Side-chain substitutions in a minibinder against a Salinimonas nucleotidyltransferase

The target is a nucleotidyltransferase family protein from Salinimonas, possibly a single domain of it.

Target sequence: MHCLQVVSAYRLPGAMIGAGFIRNMIWDALHHYTVASPLNDVDVVYFDKTDTSRDTEQEYEHRLAKHCPDVNWEVRNQARMHHYHNDAEYSDTGDGIKRWVELQTCVGVHLSGKQISWFAPYGLAENWKGEIRINPQFPRPTVYEERIKQKQWTERWPELTVIWP

Starting sequence of the 68-residue minibinder: MSLPITETPDAGDNRRTVRLRRRPDDPPDLLLITHLRIGLELDAKGHKVHRSTADSETAEVTYTPANQ

Backbone model:
Amino acid sequence: MHCLQVVSAYRLPGAMIGAGFIRNMIWDALHHYTVASPLNDVDVVYFDKTDTSRDTEQEYEHRLAKHCPDVNWEVRNQARMHHYHNDAEYSDTGDGIKRWVELQTCVGVHLSGKQISWFAPYGLAENWKGEIRINPQFPRPTVYEERIKQKQWTERWPELTVIWP
Amino acid sequence: MSLPITETPDAGDNRRTVRLRRRPDDPPDLLLITHLRIGLELDAKGHKVHRSTADSETAEVTYTPANQ
Repeated sequence: MHCLQVVSAYRLPGAMIGAGFIRNMIWDALHHYTVASPLNDVDVVYFDKTDTSRDTEQEYEHRLAKHCPDVNWEVRNQARMHHYHNDAEYSDTGDGIKRWVELQTCVGVHLSGKQISWFAPYGLAENWKGEIRINPQFPRPTVYEERIKQKQWTERWPELTVIWP
Repeated sequence: MSLPITETPDAGDNRRTVRLRRRPDDPPDLLLITHLRIGLELDAKGHKVHRSTADSETAEVTYTPANQ
């Protein structure tokens, strides 16, 4: 999977691959899976206050799809996401990631040249517990319940425990 | 792990480096995925991961073991 290198090549400001990429990798490891579990979507997040248009996001989605056509790319500028969630204005990509629905989903990774680093504002210990929990800093219980029902993560990862708020 | 892996101590500060090389028959992404999983597992064990780098042929993770 060259997702990180492809994203890095487009030089999106503050770009990370977020959410399911690291989350699922940890769940695969907990289940001793040696073949990466399928990802429905690859979430690319970035931060650019100078251009918050959907057209720009869609242009990057199109470019990524041409390079990696088997991936459903979702590109979202975190500089516009506070409007969508009625939050205070964000200052970087990390502010967006910190507000995602499940605690285990609040993770990202990026390349800087050859260097790989992960962003885990709440640490990774919660991911390694094998639990799925609402984000307690920005709780959205109705969205959490709907996502648990829709995603059916315990079908793929049966040892996970869902914690209901 | 199916990748060739070496681990050597670095001089002078108790750091260790795990090195991986891509085999000719490895899937294109296996090196990167294995490298990320190693770093994440080291972090989970309380080790301090200092550096994580990869290219198409090799990857390295440098860390300090957790105090025992």

The site on the target includes helical residues Phe21, Ile22, Met25, Ala29 and Trp128, a strand bearing Ile116 and Trp118, and loop residues His2, Tyr33 and Lys114. The binder meets it with its first helix and third strand. All structures and binding effects are computed, not measured. Each step modifies the best design so far and is compared with it.

Step 1 makes Gly39→Val in the binder helix, where the glycine only grazes target Trp118. Predicted affinity falls, and glycine stays. The variant cannot be placed reliably on the target, perhaps because a branched side chain needs more room than this position offers.

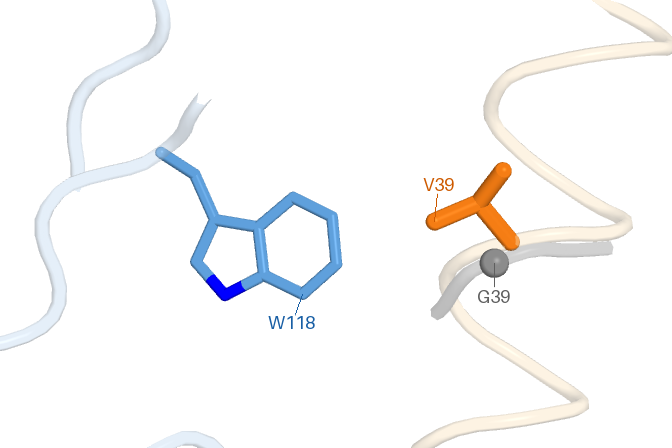
Gly39→Val near target Trp118, with the old side chain gray, the new one orange and target residues blue. These views use one predicted model apiece and draw its polar contacts as dashes; the text follows the consensus of the predictions, so the two can differ.

Step 2 tries Ala54→Lys in the binder strand, whose backbone here hydrogen-bonds to that of target Lys114. The predicted effect is negative, so alanine is kept. No dependable binding mode emerges, possibly because the new positive charge lies close to the target lysine.

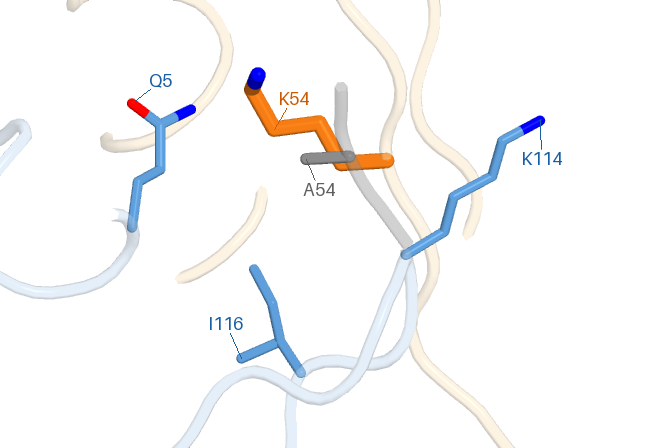
Ala54→Lys with target Gln5, Lys114 and Ile116.

In step 3, Asp43→Asn alters a helix residue resting against target Trp118. Predicted affinity is lower, and the substitution is dropped. The modelled complex is uncertain. Since the side chains are similar in size, the carboxylate may matter, although its contact with tryptophan does not show why.

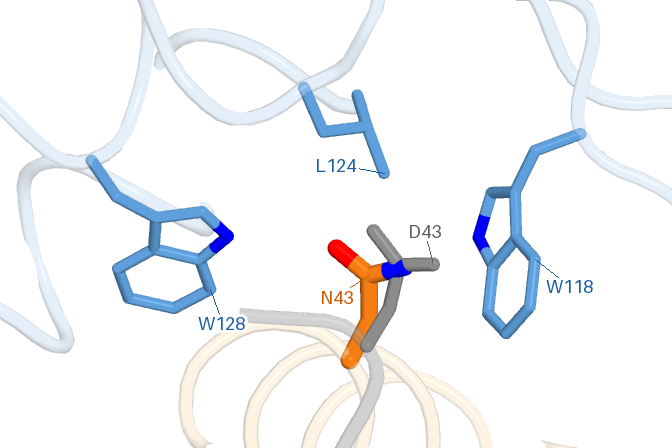
Asp43→Asn with target Trp118, Leu124 and Trp128.

Step 4 introduces Arg37→Glu. This helix arginine lies along target Met25 and Ala29 and hydrogen-bonds to the backbone of target Tyr33. Predicted affinity falls sharply, and arginine is retained. The variant has no well-defined position on the target. Glutamate is shorter and cannot donate a hydrogen bond, so it probably replaces neither of arginine's roles.

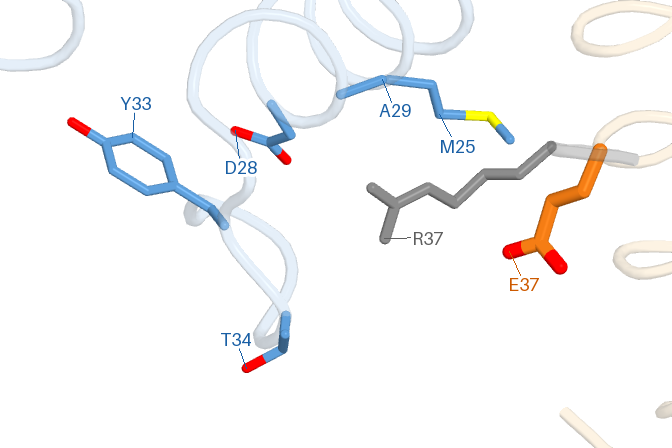
Arg37→Glu with target Met25, Asp28, Ala29, Tyr33 and Thr34.

Step 5, Leu32→Lys, replaces a helix residue in contact with target Leu4 and Ile116. The substitution is expected to hurt and is set aside. No trustworthy arrangement is found, plausibly because burying a charge between nonpolar side chains is costly.

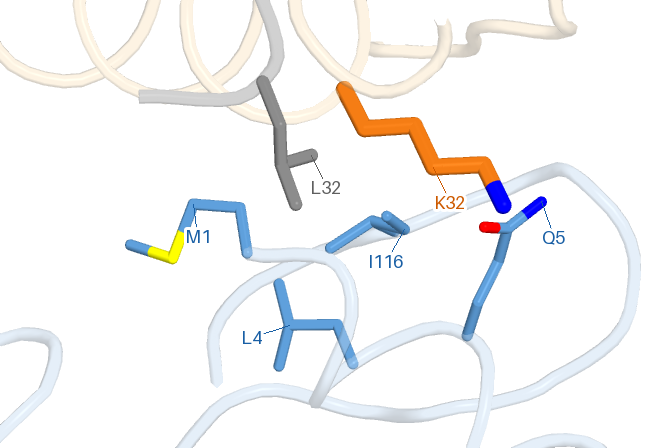
Leu32→Lys with target Met1, Leu4, Gln5 and Ile116.

Step 6 makes Asp55→Glu in the loop after the binder strand, where the aspartate forms a salt bridge with target Lys114. This is predicted to diminish binding, so aspartate remains. The variant's placement is doubtful. With the charge unchanged, the extra methylene may misalign the ion pair or make it too flexible.

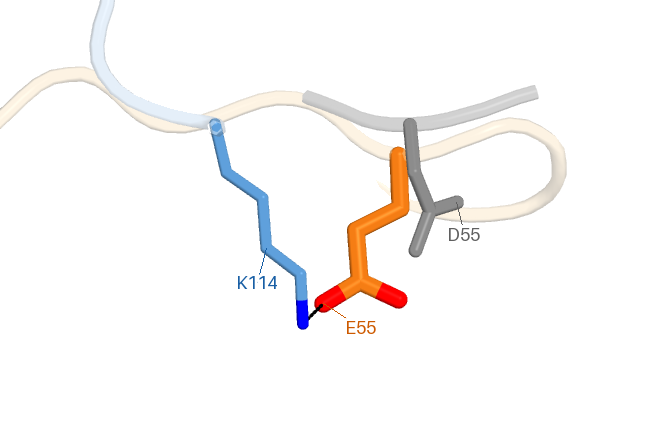
Asp55→Glu beside target Lys114.

In step 7, Ser52→Leu changes a strand residue whose backbone hydrogen-bonds to that of target Ile116. Predicted affinity rises, and the variant becomes the best design so far. Leucine preserves the backbone bond and adds side-chain contact with target Ile116 and Trp118. Covering this nonpolar surface probably outweighs the losses elsewhere: binder Asp29 gives up its bond to the target His2 backbone, and binder Leu36 its contact with target Ile116.

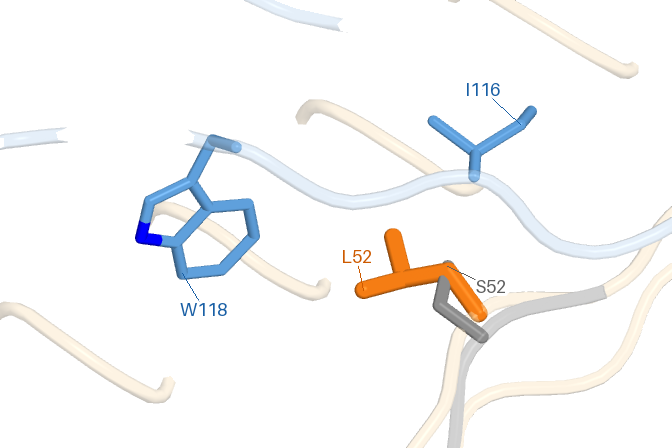
Ser52→Leu with target Ile116 and Trp118.

Step 8 tries Glu41→Ser at a helix position that leans on target Trp128. Predicted affinity is much lower, and glutamate is kept. The variant finds no convincing fit. Serine is probably too short to reach the tryptophan, and it also favors a helix less than glutamate does.

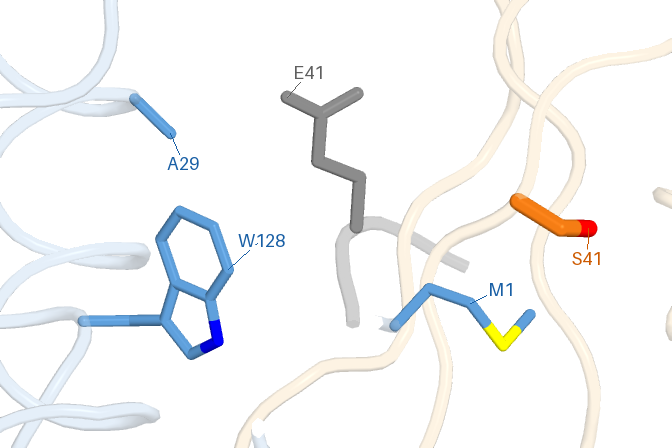
Glu41→Ser laid onto the earlier design's pose, with target Met1, Ala29 and Trp128.

Step 9 makes Glu41→Asp at the same position against target Trp128. The predicted effect is negative, and this variant is also discarded. Aspartate only brushes the ring, although binder Arg51 gains contact with target Gln115. Because the charge is preserved, the result points to side-chain length or helix preference.

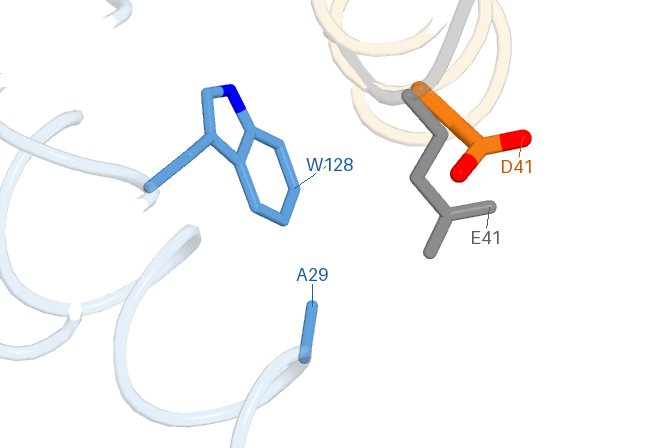
Glu41→Asp with target Ala29 and Trp128.

Step 10, Ile33→Asp, concerns a helix residue in marginal contact with target Met25. The substitution is predicted to boost binding and is carried forward. Aspartate's contact with the methionine is just as marginal, while binder Leu36 trades target Ile22 for Val109. These contacts do not clearly explain the gain.

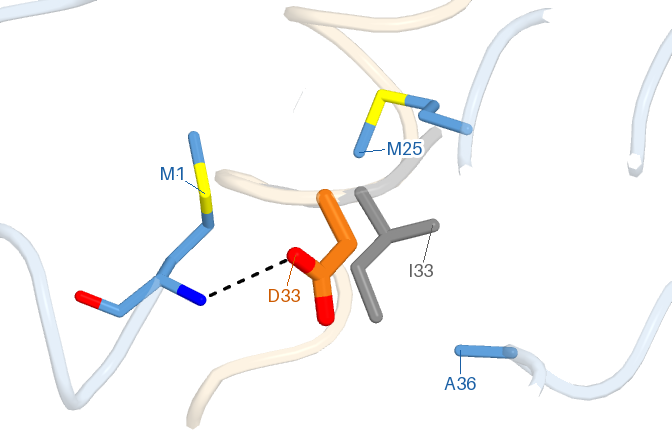
Ile33→Asp with target Met1, Met25 and Ala36.

Step 11 combines Asp29→Glu and Asp43→Phe in the helix. Asp29 now just skims target Met1 and His2, while Asp43 rests on target Trp118. Predicted affinity falls steeply, and neither substitution is kept. The complex is poorly defined. A bulky ring at position 43 could crowd the tryptophan, but the two effects cannot be separated.

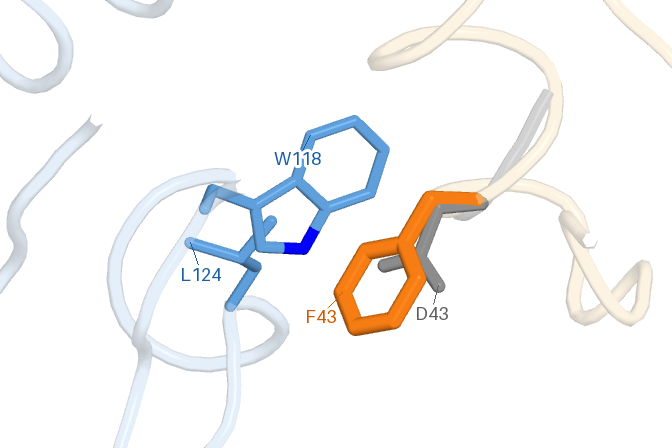
Asp43→Phe laid onto the earlier design's pose, with target Trp118 and Leu124.

In step 12, Leu36→Met replaces a helix residue nestled among target Phe21, Met25, Val109 and Trp118. Predicted affinity is essentially unchanged, so leucine stays. Methionine keeps target Phe21 and Met25 but exchanges Val109 and Trp118 for Leu4 and Ile116. This broad hydrophobic patch seems to accommodate either side chain.

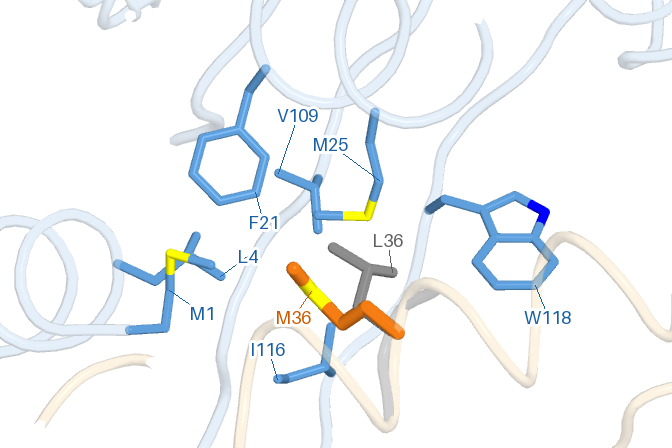
Leu36→Met with target Met1, Leu4, Phe21, Met25, Val109, Ile116 and Trp118.

Step 13 pairs Asp33→Pro with Val49→Tyr. The helix aspartate lies at the fringe of target Met25, and the strand valine sits against target Trp118. The predicted effect is strongly negative, and both are rejected. No reliable complex is obtained. Proline may disrupt the helix and tyrosine may be too large for the valine's place; either or both could be responsible.

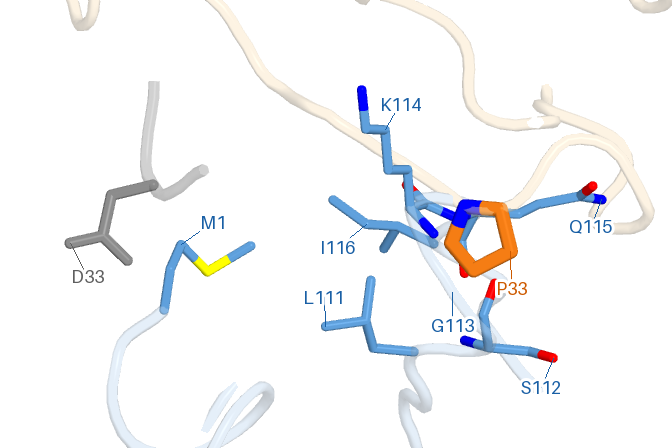
Asp33→Pro laid onto the earlier design's pose, with target Met1 and the stretch from Leu111 to Ile116.

Step 14 makes Arg37→Gln and Asp43→Thr. The arginine contacts target Met25, Ala29 and the Tyr33 backbone, and the aspartate contacts target Trp118. Together they are expected to hurt, and neither is adopted. Glutamine retains only a faint touch on Met25, whereas threonine keeps Trp118, adds target Leu124 and hydrogen-bonds to target Trp128. Binder His35 and Leu36 gain target Ile116, but Leu36 loses target Phe21 and Val109, and binder Glu41 leaves Trp128. Losing arginine's interactions is a plausible cause, consistent with step 4, though the threonine may contribute.

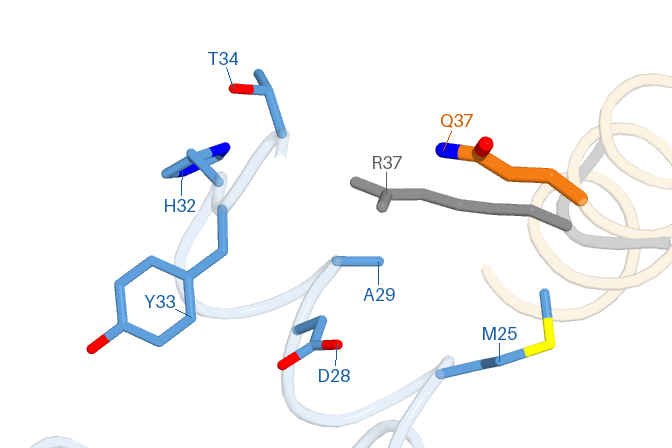
Arg37→Gln with target Met25, Asp28, Ala29, His32, Tyr33 and Thr34.

Step 15 joins His35→Leu and Ala44→Gly in the helix. The histidine has no persistent target contact by this point, and the alanine abuts target Trp128. Predicted affinity is higher, making this the best design so far. The new leucine only grazes target Ile116, and the glycine only grazes Trp128. Elsewhere, binder Leu36 switches from target Val109 to Ile22, binder Leu40 gains target Ile26, and binder Glu41 moves from Trp128 to target Ala29. The helix may sit better against the hydrophobic surface, but neither substitution can be credited alone.

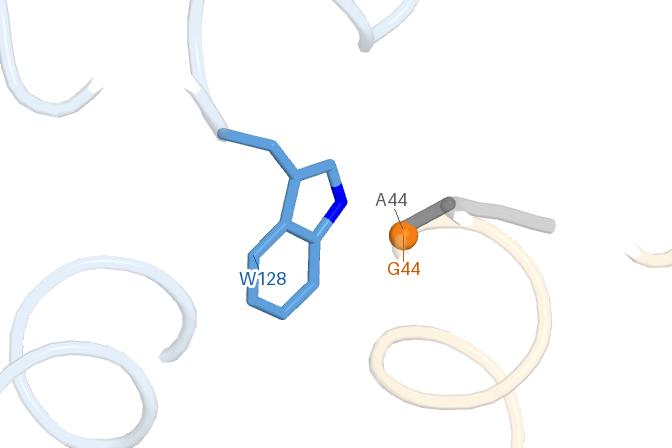
Ala44→Gly beside target Trp128.

In step 16, Arg51→Ser shortens a strand residue in light contact with target Gln115. Predicted affinity holds about level, and arginine is left in place. Serine makes no lasting contact with the target, suggesting that this side chain contributes little to the interface.

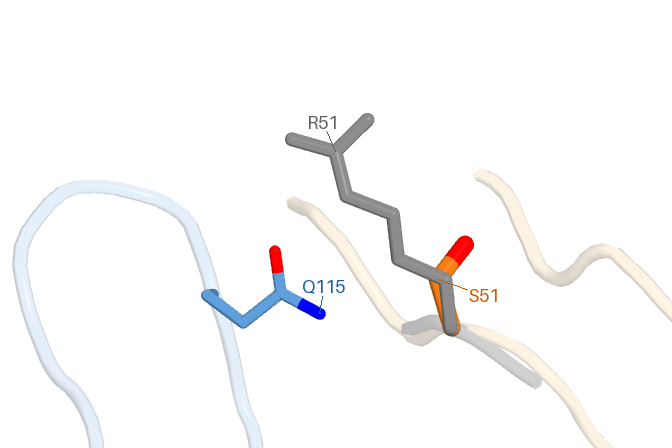
Arg51→Ser beside target Gln115.

Step 17 combines Leu32→Phe and Glu41→Gln. The leucine now touches target His2, Gln5 and Ile116, and the glutamate touches target Ala29. The predicted effect is roughly neutral, so the pair is not carried forward. Phenylalanine keeps leucine's partners and adds target Leu111, while glutamine lies against target Trp128. Meanwhile, binder Leu36 loses target Ile22 and Trp118, and binder Arg37 loses target Met25. Gains and losses may cancel. The result fits a preference for a nonpolar residue at position 32 and a long one at 41, though neither change is isolated.

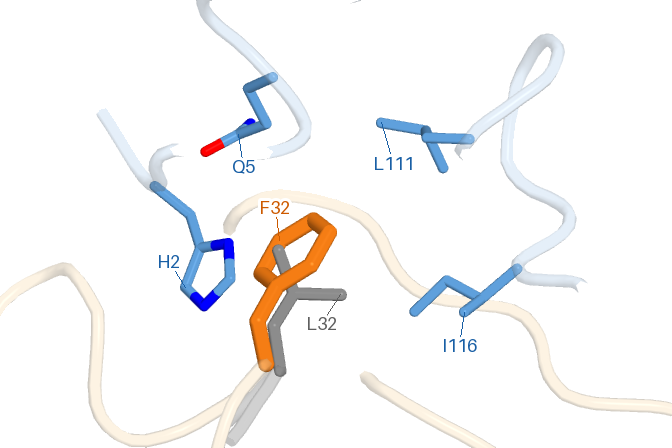
Leu32→Phe with target His2, Gln5, Leu111 and Ile116.

The best design overall comes from step 15 and carries Ile33→Asp, His35→Leu, Ala44→Gly and Ser52→Leu. Its predicted affinity is far higher than that of the starting design, and its interface is modelled with confidence.

Final sequence: MSLPITETPDAGDNRRTVRLRRRPDDPPDLLLDTLLRIGLELDGKGHKVHRLTADSETAEVTYTPANQ

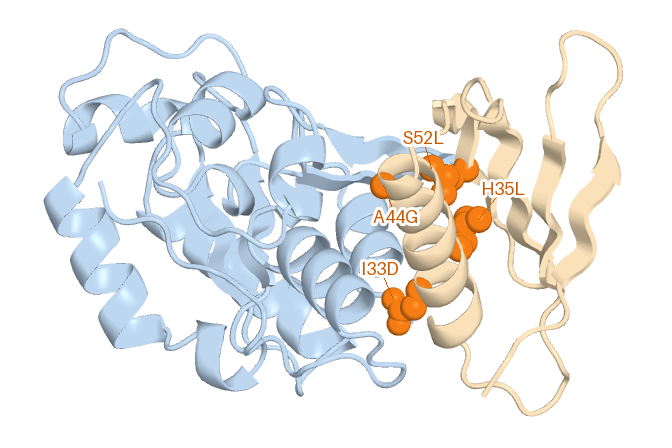
The whole final complex, with the target pale blue, the binder pale orange and side chains that differ from the start shown as orange spheres.

The predictions favor a binder that covers the target's hydrophobic surface with aliphatic side chains. Binder Leu36 and Leu40 lie over target Ile22, Met25 and Trp118, with methionine a comparable option at position 36. Binder Leu32 covers target Ile116, and Val49 meets Trp118. The binder strand pairs through its backbone at positions 52 and 54 with target Ile116 and Lys114, and leucine at 52 adds nonpolar contact to that pairing.

Around this core, the predictions favor particular polar residues: arginine at binder position 37 to reach the target Tyr33 backbone, aspartate at 55 to pair with target Lys114, aspartate at 43 beside target Trp118 and Leu124, and a long side chain such as glutamate at 41. Binder Asp29 and Asp33 hydrogen-bond to target His2 in the final model. Leu35 and Gly44 are supported only as a pair, and position 51 appears permissive.

The predictions disfavor lysine at binder positions 32 and 54, valine in place of Gly39, glutamate at 37 and shorter side chains at 41. Proline at 33 and aromatic rings at 43 and 49 are suspect, although each appears only alongside another substitution. Even conservative exchanges warrant care, since Asp43→Asn, Glu41→Asp and Asp55→Glu each lower predicted affinity.